User: The target is regulatory protein RecX from Pseudomonadaceae: MADIDPDQQRRECEARYWLKRGFTSKEKVAELEKLLTSTRGANGVAYLVEEMRRQWGRRAEWLGGRNG

The starting antibody Fv, numbered sequentially along each chain, is: VH: QVQLVQSGAEVKKPGSSVKVSCKASGYTFDSNSIHWVRQAPGQGLEWMGIILSLSGSAYYNQRFKGRVTITADESTSTAYMELSSLRSEDTAVYYCARNYGYGNGFDYWGQGTLVTVSS VL: DIVMTQTPLSLSVTPGQPASISCRSSQSVLYDNSFNALHWYLQKPGQSPQLLIYKASNRFSGVPDRFSGSGSGTDFTLKISRVEAEDVGVYYCMQALEDPNTFGQGTKLEIK

Co-folded model of the target and the binder:
């Protein structure tokens, strides 16, 4: 197991949280952007959505216990 | 290859509006944000605003006081910046730029669009 | 707004000699206790800006290793170990921590 920067781990966990709640489509991610931008600013939301995209590409590692 | 191709130069009169386009190719348009940055002749870079391509939500540098409107058309992979109530000090090259992922800055920039405001 | 201050504003360098450019922010640009949201761009004559260094110290793809970035918090430095003719242009730092994103004034590098 590789050690992960605690701050990066928190960002990855948050991204996975939103993905698990079904924010996996264009429409749902757009809803999330509108929901969070007033509290996080445009940069903060952009960083979250970009991490979600990265974690979605790695979903086999964490989603549903699936093994490829 | 990622490319951002902007509309051509414009000459405008004070008080009018200009709308600059930025057509993206080589990537999935709704996966990144688009920023707008301008540069007056002989001057530095000034950030104008951002559009989150997926939602179409835009956020602006308040120094423009509502004169800037940034939009996107996902079906054509094109972002737009409209600047209204033009003044001579708005003469500048206007750039669009893509934010490349998690805190990595603007990795691709359009070629720039010169907007000249003169009477 | 976070004010970014570059020094010097102009540099004239003999080819093969080093150059150093400072960028200071009015407040910390450290994002989430993880990385500095500080980027360096080069604008060559007649061209759009191009990314050189992201997150204070990471070279963007294709950037020669004679370019390096360092610093944290509020004080950042771009160094060119051996200046070449192709390095002429204007160098900008930019913070992307808080809206609005802001640039330094630029540092013009010329060859003697």

Advisor: All structures and outcomes here are model predictions, untested by experiment.

User: Would light-chain N101Y make binding worse or better?

Advisor: Worse, by prediction. Neither the small amide nor the bulky ring in CDR-L3 yields a reliable placement on RecX, so contacts cannot explain the loss. The starting design remains the incumbent.

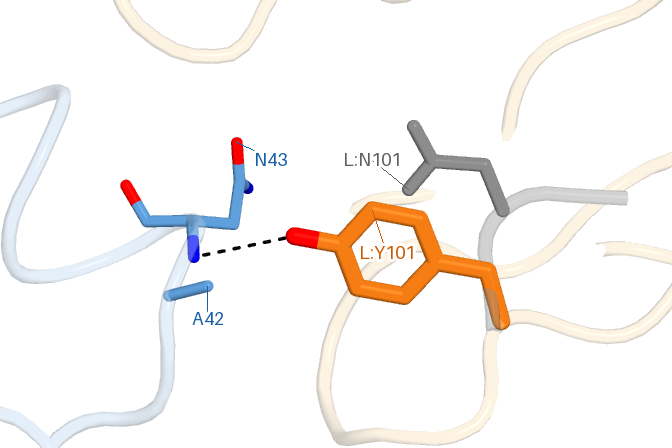
Light-chain N101Y is shown with target A42 and N43, with the old side chain gray, the new orange and target residues blue. These views use one predicted model apiece and draw its polar contacts as dashes; the text counts only contacts that most of the models share.

User: Assume heavy-chain I50Y is introduced. Is binding predicted to drop?

Advisor: Yes, it is predicted to drop. An aromatic ring replaces a branched aliphatic side chain in CDR-H2, but the docking stays uncertain, and so does the cause.

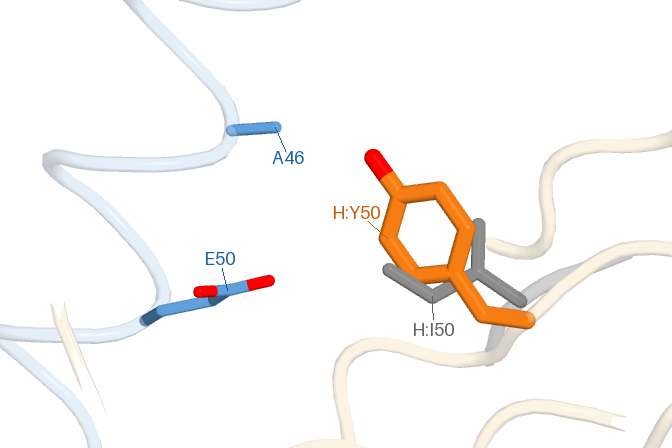
Heavy-chain I50Y is shown with target A46 and E50, the old binder overlaid on the new pose.

User: Does the heavy-chain G103K mutant retain less affinity than the incumbent?

Advisor: Yes, it is expected to retain less. Lysine adds charge and restricts a flexible point in CDR-H3, but without a dependable pose, neither effect can be blamed.

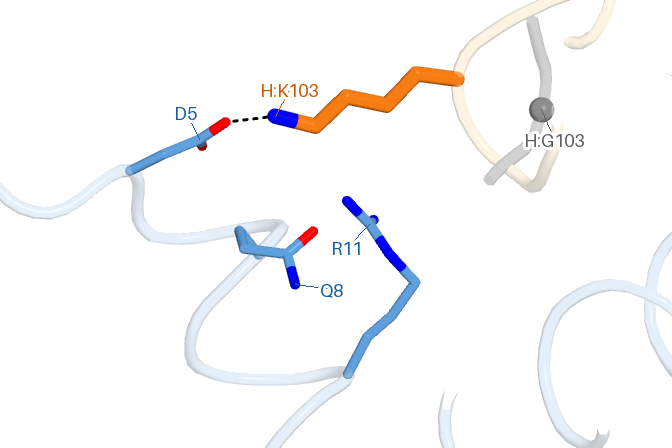
Heavy-chain G103K is shown with target D5, Q8 and R11, the old binder overlaid on the new pose.

User: Is binding better after heavy-chain N99S, or not?

Advisor: Better, yes, as modelled, and this mutant becomes the incumbent. The antibody now adopts a defined pose, although the serine makes no consistent target contact. A smaller side chain may help indirectly by letting CDR-H3 settle.

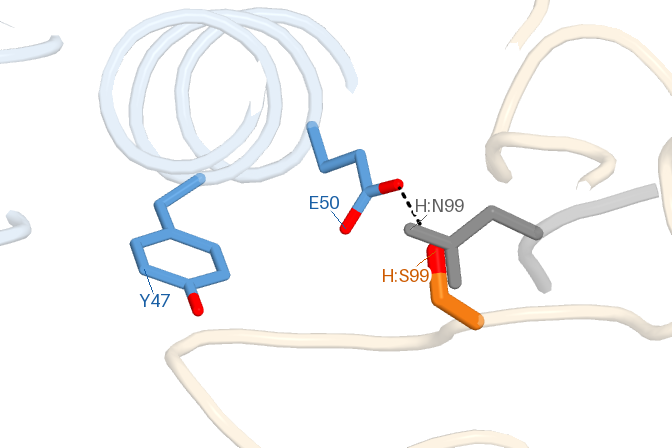
Heavy-chain N99S is shown with target Y47 and E50.

User: Does heavy-chain S57H/Y102W compromise recognition of the target?

Advisor: Yes, predicted recognition is severely compromised. Neither original residue, in CDR-H2 and CDR-H3 respectively, touches RecX steadily, yet enlarging both leaves the docking uncertain. Crowding is possible, but neither edit can be singled out.

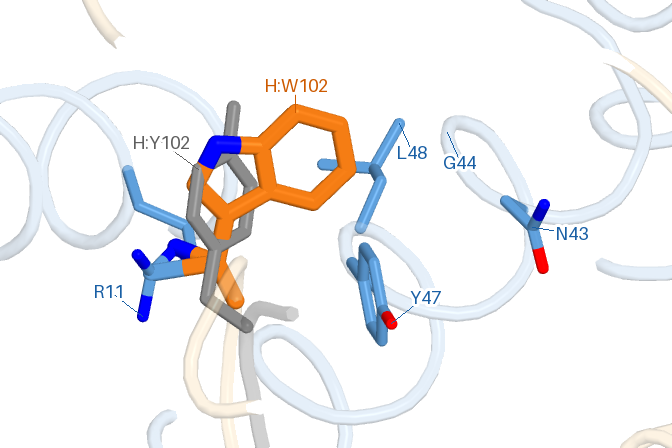
Heavy-chain Y102W is shown with target R11, N43, G44, Y47 and L48.

User: Would heavy-chain Y102V make binding worse or better?

Advisor: Worse, the model predicts. Valine rests against target Y47, whereas tyrosine has no regular partner. The added contact does not explain the decline, and tyrosine stays.

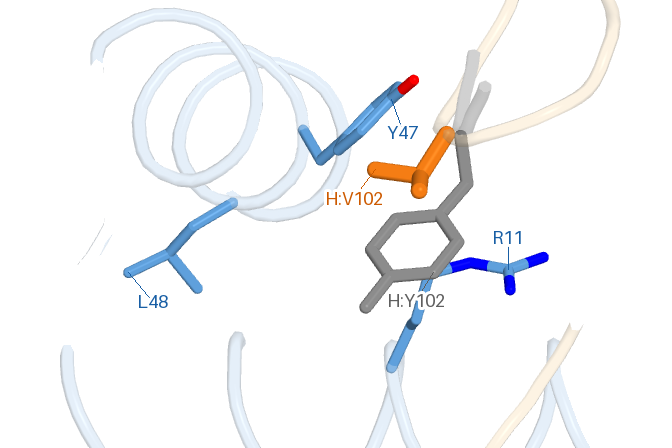
Heavy-chain Y102V is shown with target R11, Y47 and L48.

User: Suppose heavy-chain N32Y is introduced. Is binding predicted to drop?

Advisor: Yes, a drop is predicted. Neither asparagine nor tyrosine at this CDR-H1 position engages RecX consistently, so the contacts offer no reason.

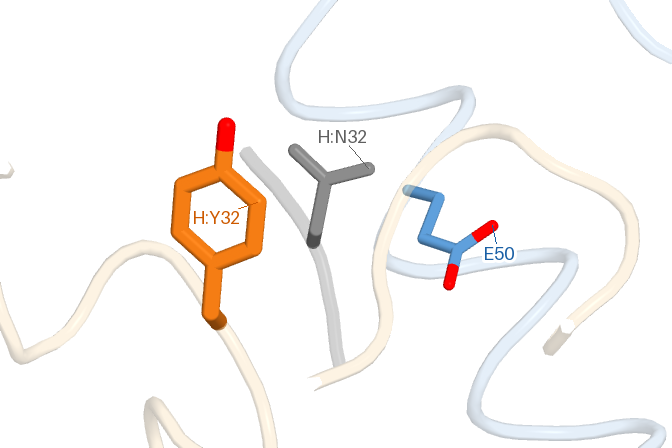
Heavy-chain N32Y is shown with target E50.

User: Does the heavy-chain S57D mutant retain less affinity than the incumbent?

Advisor: Yes, its computed affinity is lower. Serine has no stable partner, while aspartate lies against target K34. The opposite charges look attractive, but no salt bridge appears, and the contact leaves the loss unexplained.

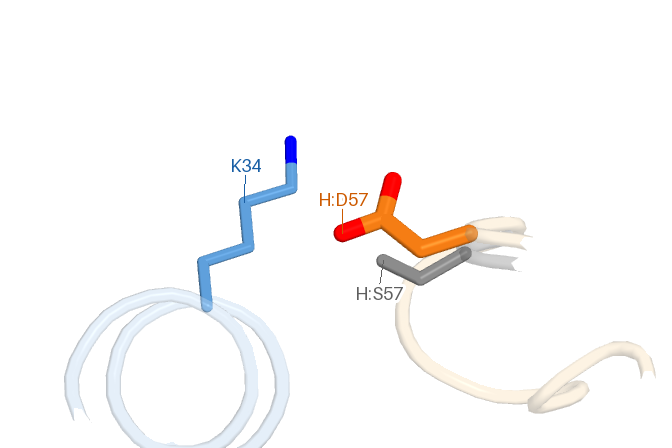
Heavy-chain S57D is shown with target K34, the old binder overlaid on the new pose.

User: Is binding better after heavy-chain N104M, or not?

Advisor: Better, yes, by prediction, so N104M joins N99S in the incumbent. This CDR-H3 position goes from no lasting contact to packing against target N43 and Y47. Flexible, nonpolar methionine plausibly fits the aromatic surface better than a short amide. Elsewhere, light-chain F35 gains contact with target D7, while light-chain A96 loses its backbone hydrogen bond to target Y47.

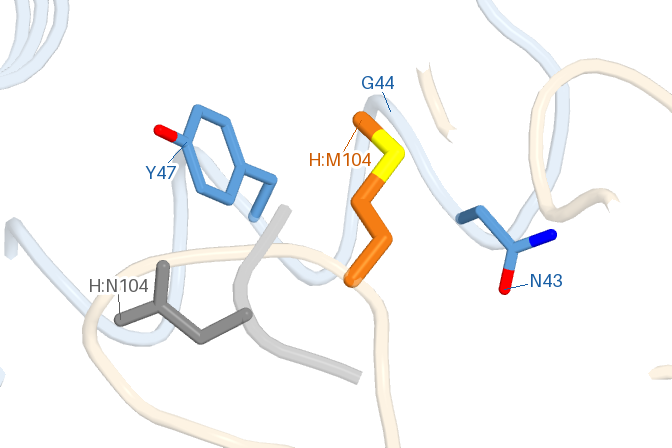
Heavy-chain N104M is shown with target N43, G44 and Y47, the old binder overlaid on the new pose.

User: Does light-chain D99W compromise recognition?

Advisor: Yes, modelled recognition suffers greatly. The CDR-L3 aspartate sits against target A42 and hydrogen-bonds to its backbone. With tryptophan, the antibody has no reliable pose. The large ring probably fits poorly and cannot replace aspartate as a hydrogen-bond acceptor.

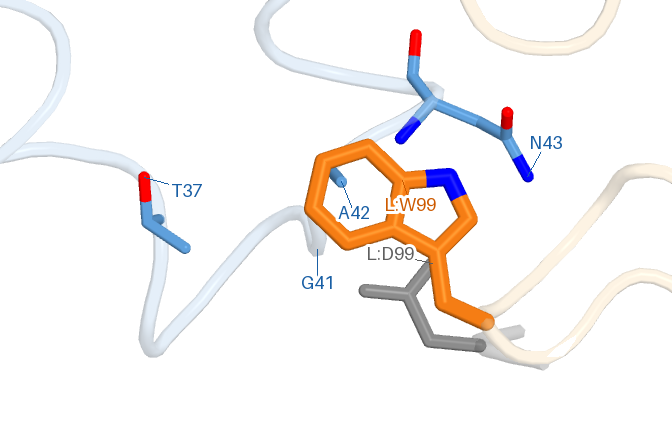
Light-chain D99W is shown with target T37, G41, A42 and N43, the mutant overlaid on the earlier pose.

User: Would heavy-chain S55T/light-chain E98K make binding worse or better?

Advisor: Better, as computed, and both edits enter the incumbent. In CDR-H2, threonine keeps serine's hydrogen bond to target E33 and adds packing against target V29, A30 and E33, plausibly through its extra methyl group. Light-chain position 98, in CDR-L3, reverses charge without a steady contact either way. Target R10 trades a salt bridge with light-chain D32 for a hydrogen bond with light-chain S34. The two edits' contributions cannot be separated.

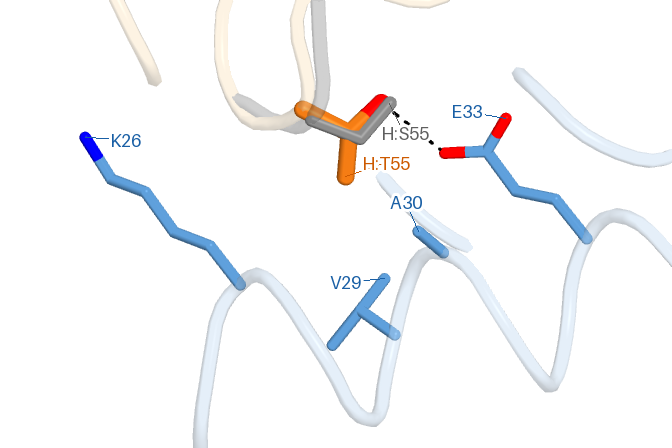
Heavy-chain S55T is shown with target K26, V29, A30 and E33.

User: Assume heavy-chain S57N is introduced. Is binding predicted to drop?

Advisor: No, it is predicted to stay about level, and serine is kept. In this incumbent, serine hydrogen-bonds to target E33. Asparagine does too, with some added packing, so either neutral polar group seems adequate.

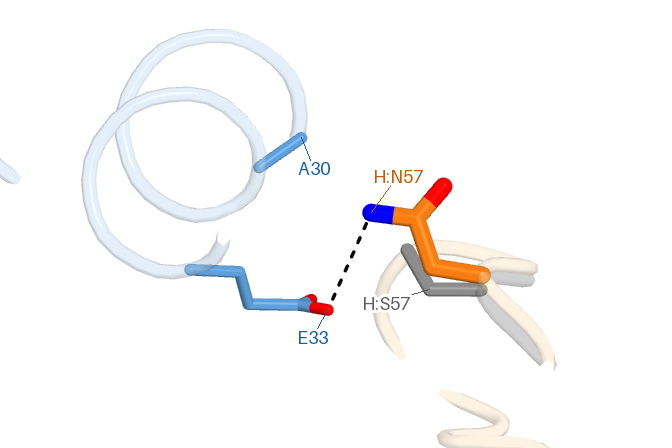
Heavy-chain S57N is shown with target A30 and E33.

User: Does the light-chain F35L mutant retain less affinity than the incumbent?

Advisor: No, its expected affinity is about the same, so the incumbent stands. Both CDR-L1 side chains lie against target D7 and Y47, suggesting that this contact needs no aromatic ring. Heavy-chain M104 loses its contact with target N43 without evident net cost.

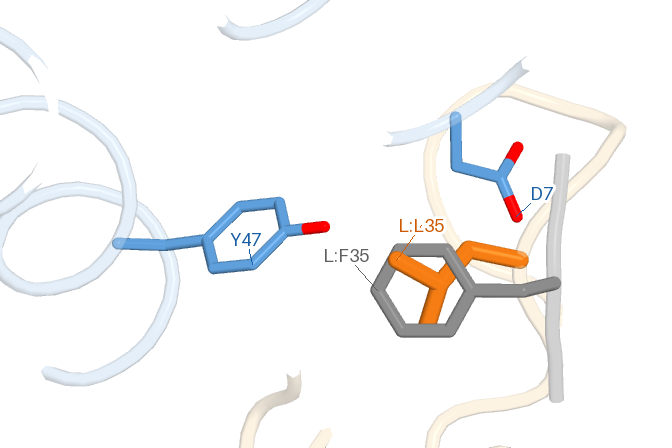
Light-chain F35L is shown with target D7 and Y47.

User: Is binding better after heavy-chain L54Y/T55S, or not?

Advisor: Not better; predicted binding is essentially unchanged, and neither edit is kept. In CDR-H2, leucine contacts target K26, V49 and R53. Tyrosine contacts target S25, K26, V29 and R53 and hydrogen-bonds to the backbone of target T24 and K26. Serine keeps the hydrogen bond to target E33 but packs only against target A30.

Elsewhere, heavy-chain D30 loses its packing with target R53, heavy-chain Y59 its hydrogen bond to target E33, and light-chain K55 its salt bridge with target D7. Gains and losses may cancel.

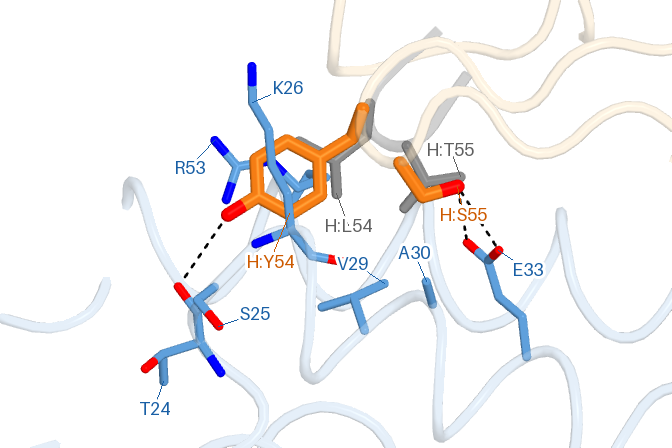
Heavy-chain L54Y/T55S is shown with target T24, S25, K26, V29, A30, E33 and R53.

User: Does heavy-chain S31R/G101W compromise recognition?

Advisor: Yes, predicted recognition is badly compromised. The CDR-H1 serine only grazes target E50, R53 and R54, whereas arginine presses against R53, bringing positive charges together. In CDR-H3, glycine's backbone hydrogen bonds to target R11 and R54 give way to tryptophan packing against R54. Heavy-chain M104 also loses contact with target N43, and light-chain K55 its salt bridge with target D7. Repulsion and lost bonds could both contribute, but neither edit is isolated.

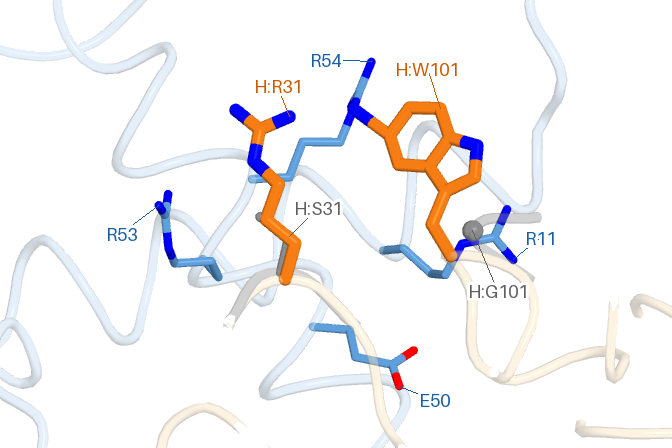
Heavy-chain S31R/G101W is shown with target R11, E50, R53 and R54.

User: Would light-chain D99N make binding worse or better?

Advisor: Worse, in the model. Aspartate touches target G41 and A42 and hydrogen-bonds to the A42 backbone, while asparagine holds none of these contacts. Heavy-chain Y59 loses contact with target T37, and heavy-chain G101 its bond to target R11. New packing of heavy-chain Y100 with target R54 and light-chain Y31 with target G44 does not compensate. Since similarly sized asparagine and bulky tryptophan both fare worse, the carboxylate itself probably matters.

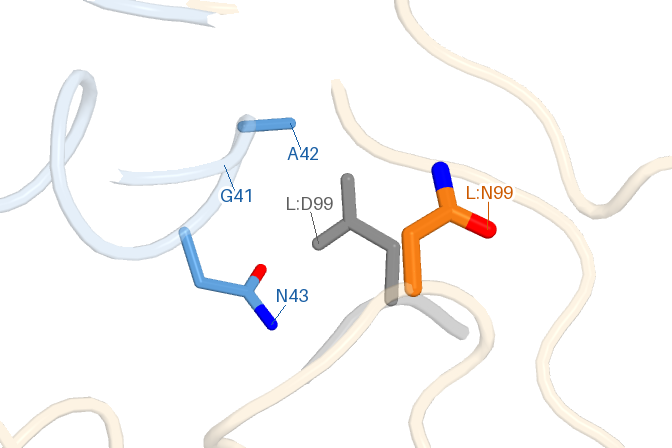
Light-chain D99N is shown with target G41, A42 and N43.

User: Which design is best overall?

Advisor: The incumbent carrying heavy-chain S55T/N99S/N104M and light-chain E98K is predicted to bind far better than the start, with a confidently modelled interface: VH: QVQLVQSGAEVKKPGSSVKVSCKASGYTFDSNSIHWVRQAPGQGLEWMGIILSLTGSAYYNQRFKGRVTITADESTSTAYMELSSLRSEDTAVYYCARSYGYGMGFDYWGQGTLVTVSS VL: DIVMTQTPLSLSVTPGQPASISCRSSQSVLYDNSFNALHWYLQKPGQSPQLLIYKASNRFSGVPDRFSGSGSGTDFTLKISRVEAEDVGVYYCMQALKDPNTFGQGTKLEIK

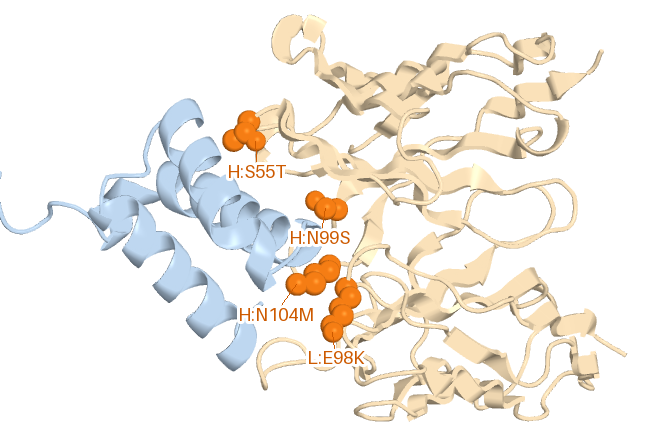
The final complex shows the target in pale blue and the binder in pale orange, with side chains that differ from the start as orange spheres.

User: What does this target want from a binder?

Advisor: The predictions favor neutral hydrogen-bond donors facing its glutamates: heavy-chain T55, S57 and Y59 at target E33, and heavy-chain S33 and S99 at target E50 in the final complex. They favor hydrophobic packing from heavy-chain L52 and L54 around target V49, and from heavy-chain M104 and light-chain Y31 and F35 around target Y47. Asparagine is tolerated at heavy-chain 57, and leucine at light-chain 35.

Complementary charges pair heavy-chain D30 with target R53, heavy-chain E74 with target K26, and light-chain K55 with target D5 and D7. The predictions also favor keeping light-chain D99 against the target A42 backbone, light-chain N101 bonded to target N43, and heavy-chain G101 offering its backbone to target R11 and R54.

They disfavor tyrosine at heavy-chain 32 or 50 or light-chain 101, new charges from heavy-chain S57D or G103K, shrinking heavy-chain Y102 to valine, and especially the bulky light-chain D99W, heavy-chain S57H/Y102W and heavy-chain S31R/G101W.